A phenylalanine near the C-terminus, the second of an adjacent pair, marked one end of the binding site on the PerC transcriptional activator from Yersinia. The rest of this largely helical site mixed nonpolar and charged side chains.

Target sequence: MDWRSKKYLTDKLAEALERKGMWRRAARRWLEVFDNAHDEKVREAAARRRDYCQRRVTDFFKGD

Starting design, a 91-residue minibinder: GVEAEVAELVAVGEAQGINSRGFEALKDLAGWAIVDIRRARRGRSSRRRARRLLRLLQRALRAFLRRVSDPRVKAQVRRTLRAIRRYLRSN

Binder helices 2 and 3 initially surrounded that phenylalanine, target F61, with alanines, while binder W32 lay against target Q54 and V57. All structures and outcomes were computed, and none was measured experimentally. Each variant was compared with the baseline, the best design up to that point, and every change was in the binder.

## Variant 1: R66K

R66K, in helix 3, was predicted to be tolerated, with no gain to displace the baseline. Neither side chain made steady contact with the target, so exchanging one positive residue for another probably mattered little.

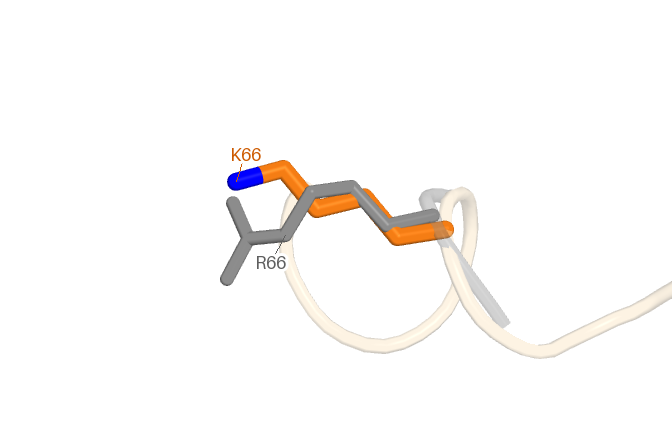
R66K, with the old side chain in gray and the new in orange; target residues, blue in the close-ups, are too distant to appear here. The close-ups each come from a single predicted structure, whose polar contacts are dashed; the text follows the consensus of the predictions, so the two can differ.

## Variant 2: G22A+S45F

G22A+S45F was predicted to be strongly advantageous and became the baseline. In helix 2, G22 had only grazed target F61, whereas alanine packed against both F60 and F61. The loop residue S45 had no steady partner, but phenylalanine reached target F34. Both changes plausibly buried more nonpolar surface, at opposite ends of the site, although their contributions were not separated. Binder R49 also gained a salt bridge to target D51.

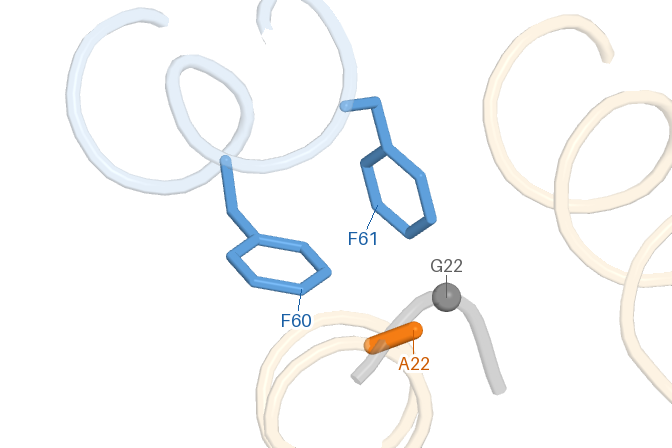
G22A beside target F60 and F61.

## Variant 3: A25M+R52H+R66W

The prediction for A25M+R52H+R66W was damaging, and the set was discarded. In helix 2, methionine lost the packing of A25 on target F61 and only brushed T58. In helix 3, histidine gave up the salt bridge from R52 to target D51, while position 66 remained out of contact. Either loss could have contributed.

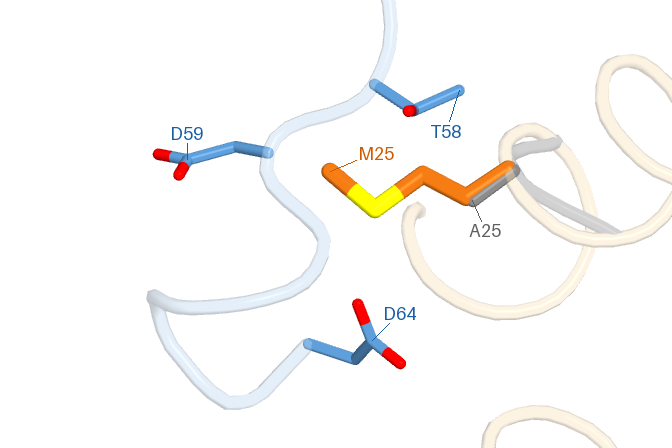
A25M with target T58, D59 and D64, the old binder superposed on the new pose.

## Variant 4: A60S

A60S, in helix 3, was predicted to be advantageous and entered the baseline. Serine packed against target F61 just as alanine had. No hydrogen bond to the target appeared for its hydroxyl, so the contacts left the gain unexplained.

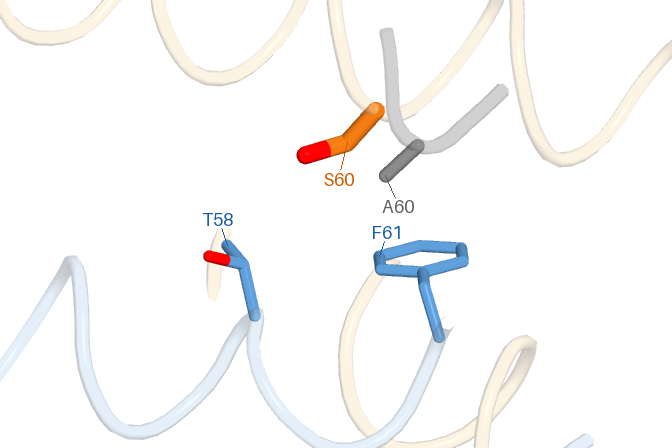
A60S near target T58 and F61.

## Variant 5: R39K

R39K was tolerated in the prediction but not adopted. At this helix 2 position, lysine preserved both the packing on target L31 and the salt bridge to D35. A long aliphatic stem ending in a positive charge apparently sufficed for both roles.

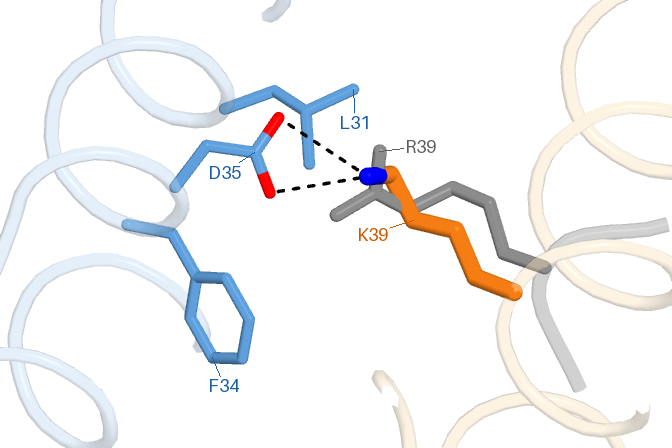
R39K with target L31, F34 and D35.

## Variant 6: R52T+L56N

R52T+L56N was predicted to be severely damaging, and the baseline stood. R52 had formed a salt bridge to target D51 and a hydrogen bond to Q54, despite lying near the like charge of R55. L56 had packed against target Q54, R55 and T58. Neither replacement held a steady contact, suggesting that short polar side chains could not bridge the gap from helix 3. The cost could not be assigned to either change alone.

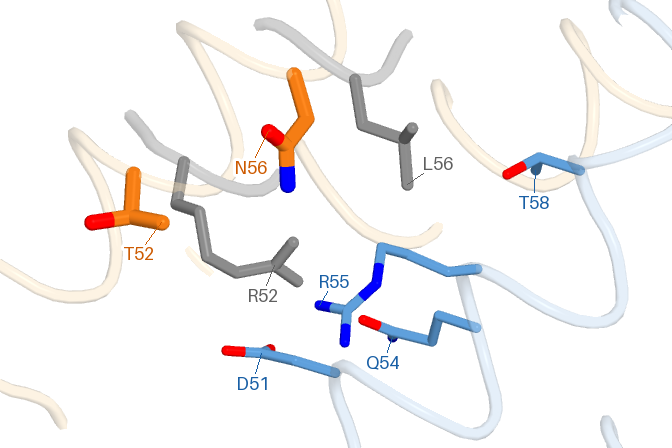
R52T+L56N opposite target D51, Q54, R55 and T58.

## Variant 7: W32N

A large predicted penalty made W32N damaging, and it was dropped. The tryptophan in helix 2 had covered target R24, A27, Q54 and V57 at the centre of the site. With asparagine, the complex could no longer be modelled reliably. A small amide probably could not replace the broad nonpolar face of the ring.

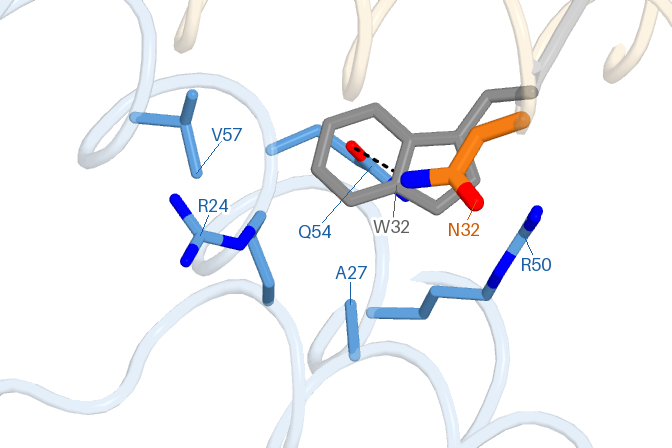
W32N amid target R24, A27, R50, Q54 and V57.

## Variant 8: V35A

V35A was predicted to be tolerated and left the baseline in place. Valine in helix 2 had made only glancing contact with target L31 and R50, and alanine made no steady contact. There was apparently little packing to lose.

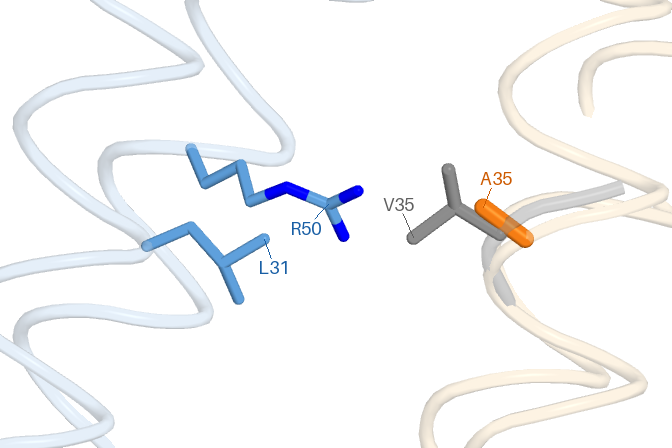
V35A near target L31 and R50.

## Variant 9: L29E+L56E

L29E+L56E was rejected, being predicted to be highly damaging. The leucines had converged on target T58 from helices 2 and 3, but the glutamate variant had no dependable binding geometry. Placing like charges together in a packed region probably carried desolvation and repulsion costs that nearby target R55 could not offset. Neither change was tested alone.

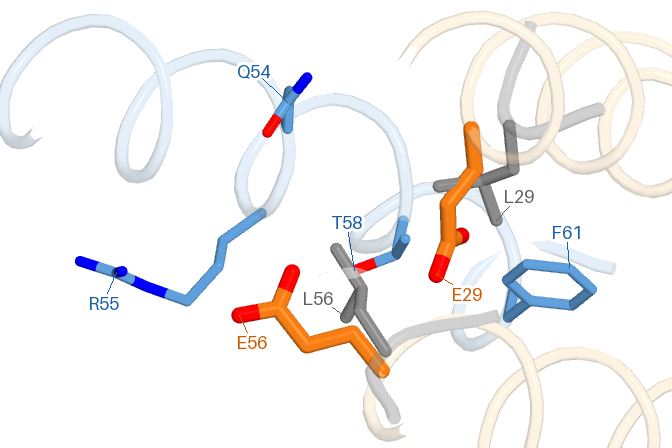
L29E+L56E with target Q54, R55, T58 and F61, the variant superposed on the earlier pose.

## Variant 10: R39I

R39I was predicted to be damaging and was not kept. Isoleucine still packed on target L31 but could not form the salt bridge to D35. Since lysine had been tolerated, the missing positive charge was the likely cause.

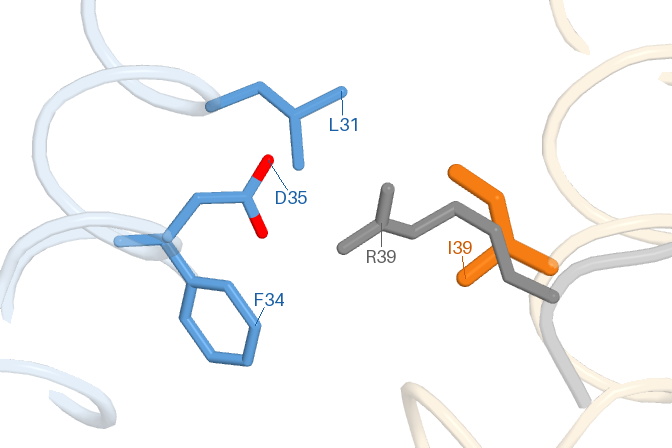
R39I with target L31, F34 and D35.

## Variant 11: W32F

The baseline next took up W32F, which was predicted to be advantageous. Phenylalanine retained the contacts with target R24, A27, Q54 and V57, while binder L29 gained packing on target V57 and binder L53 on target Q54. The smaller ring may have let its neighbours settle closer while preserving the nonpolar face that asparagine lacked.

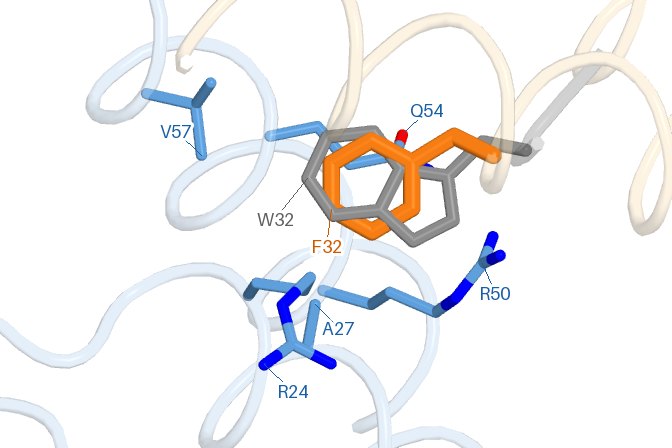
W32F amid target R24, A27, R50, Q54 and V57.

## Variant 12: R44K

R44K was predicted to be tolerated, without advancing the baseline. Both side chains at this loop position merely skimmed target F34, consistent with a peripheral role.

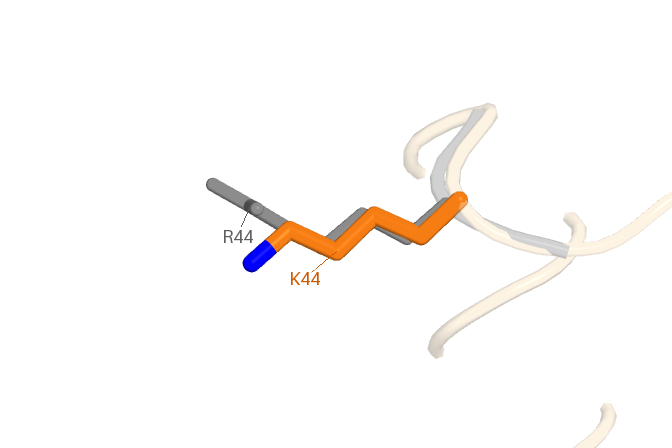
R44K, with no target residue near enough to be drawn.

## Variant 13: R67M

For R67M, in helix 3, the prediction was again a tolerated change, and arginine was retained. Methionine exchanged packing on target D64 for packing on F61. The new nonpolar contact brought no evident net benefit.

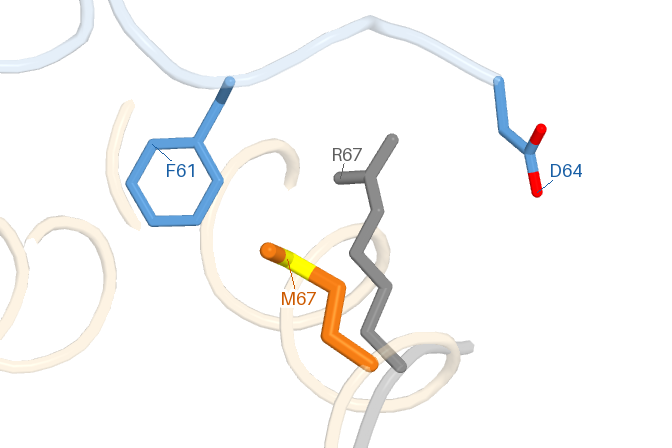
R67M near target F61 and D64.

## Variant 14: R67I

R67I was likewise predicted to be tolerated and was not carried forward. Isoleucine lost the contact with target D64 and gained no steady replacement. Together with the methionine result, this suggested that position 67 contributed little.

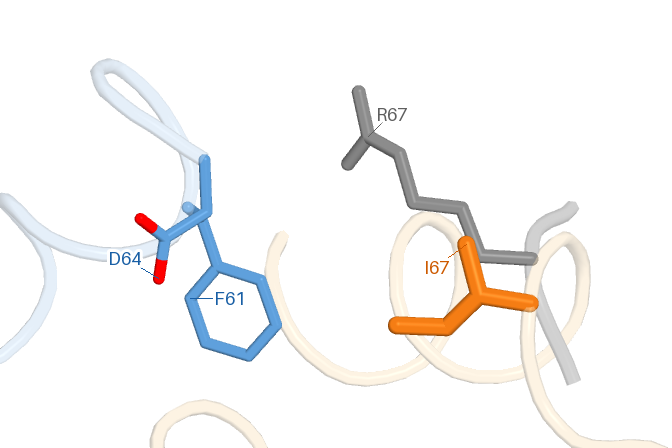
R67I near target F61 and D64.

## Variant 15: A25K+R44K+S60A

A25K+R44K+S60A was predicted to be advantageous, and all three changes joined the baseline. K25 kept the packing of alanine on target V57 and F61 and extended it to F60, plausibly through its long aliphatic stem. Position 44 still only skimmed target F34, and the restored A60 packed on F61 as serine had. Binder R66 also gained a hydrogen bond to the backbone of target D64. This variant alone could not apportion the credit.

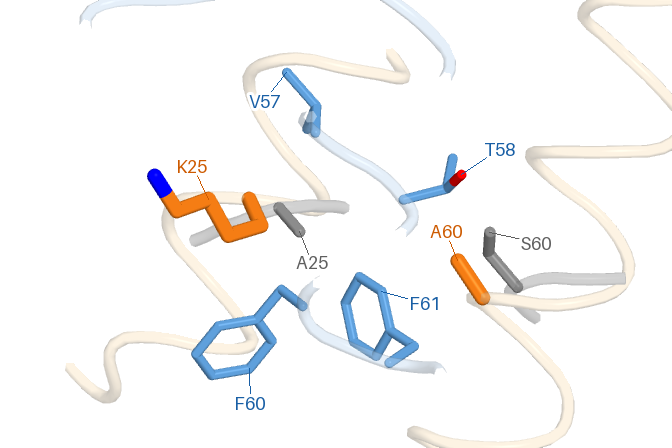
A25K and S60A with target V57, T58, F60 and F61.

## Variant 16: K44L

K44L was tolerated according to the prediction, and lysine stayed. Leucine came no closer to packing firmly on target F34, and the contacts of binder A63 and R66 with target D64 disappeared without evident cost. Position 44 seemed indifferent to charge.

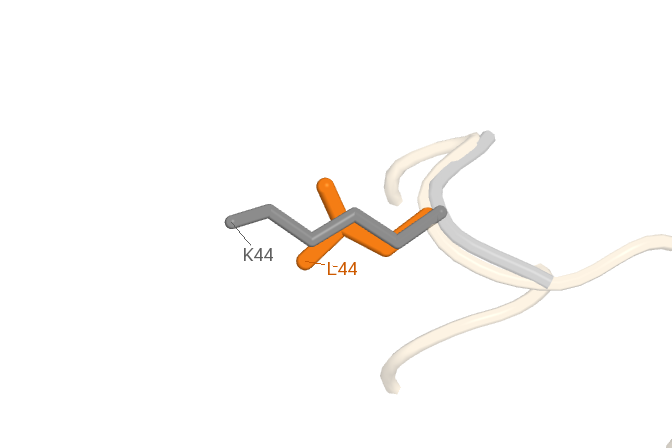
K44L, with no target residue near enough to be drawn.

## Variant 17: K25A

Reverting position 25 through K25A was predicted to be damaging, so the baseline held. Alanine kept target F61 but lost V57 and F60, and binder R66 lost its hydrogen bond to the target backbone. This isolated a contribution from K25. Length alone was an unlikely explanation, because methionine had failed to pack there, albeit alongside other changes.

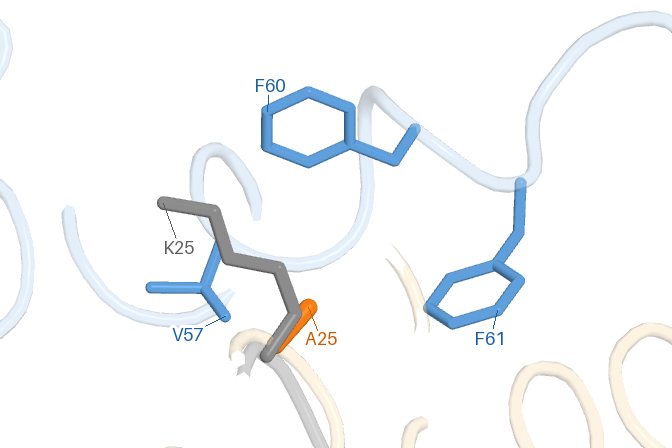
K25A with target V57, F60 and F61.

## The resulting design

Variant 15 was the best overall, carrying G22A+A25K+W32F+R44K+S45F relative to the start. Its predicted interface was confident and far more favorable than that of the starting design.

Final sequence: GVEAEVAELVAVGEAQGINSRAFEKLKDLAGFAIVDIRRARRGKFSRRRARRLLRLLQRALRAFLRRVSDPRVKAQVRRTLRAIRRYLRSN

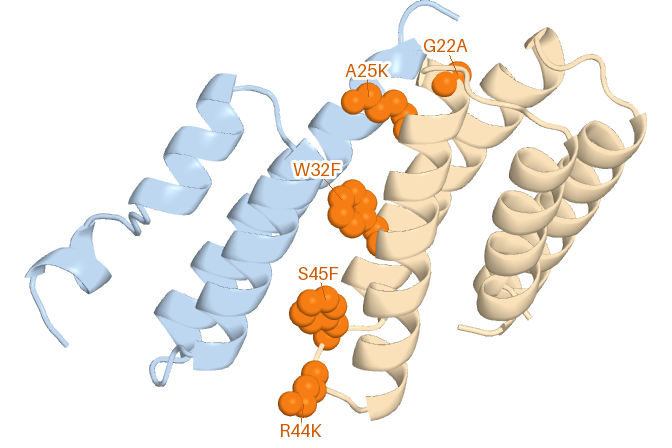
The final complex, with the target in pale blue, the binder in pale orange and side chains differing from the start as orange spheres.

## What the predictions favored

The predictions favored an aromatic residue at binder position 32, over target R24, A27, Q54 and V57, with phenylalanine preferred to tryptophan. Around target F60 and F61, they favored lysine at binder position 25 and a small residue, alanine or serine, at 60. Binder A22 on that aromatic pair and F45 on target F34 were favored jointly, as were the binder leucines at 29 and 56 around target T58.

Binder position 39 called for a long positive side chain, arginine or lysine, to span target L31 and D35. The final model also paired binder D28, D36 and R49 with target R24, R50 and E44/D51, respectively, although those binder positions were never varied. Binder positions 35, 44, 66 and 67 accepted substitution.

The predictions disfavored a small polar residue at binder position 32, loss of the charge at 39, paired glutamates at 29 and 56, and paired short polar residues at 52 and 56.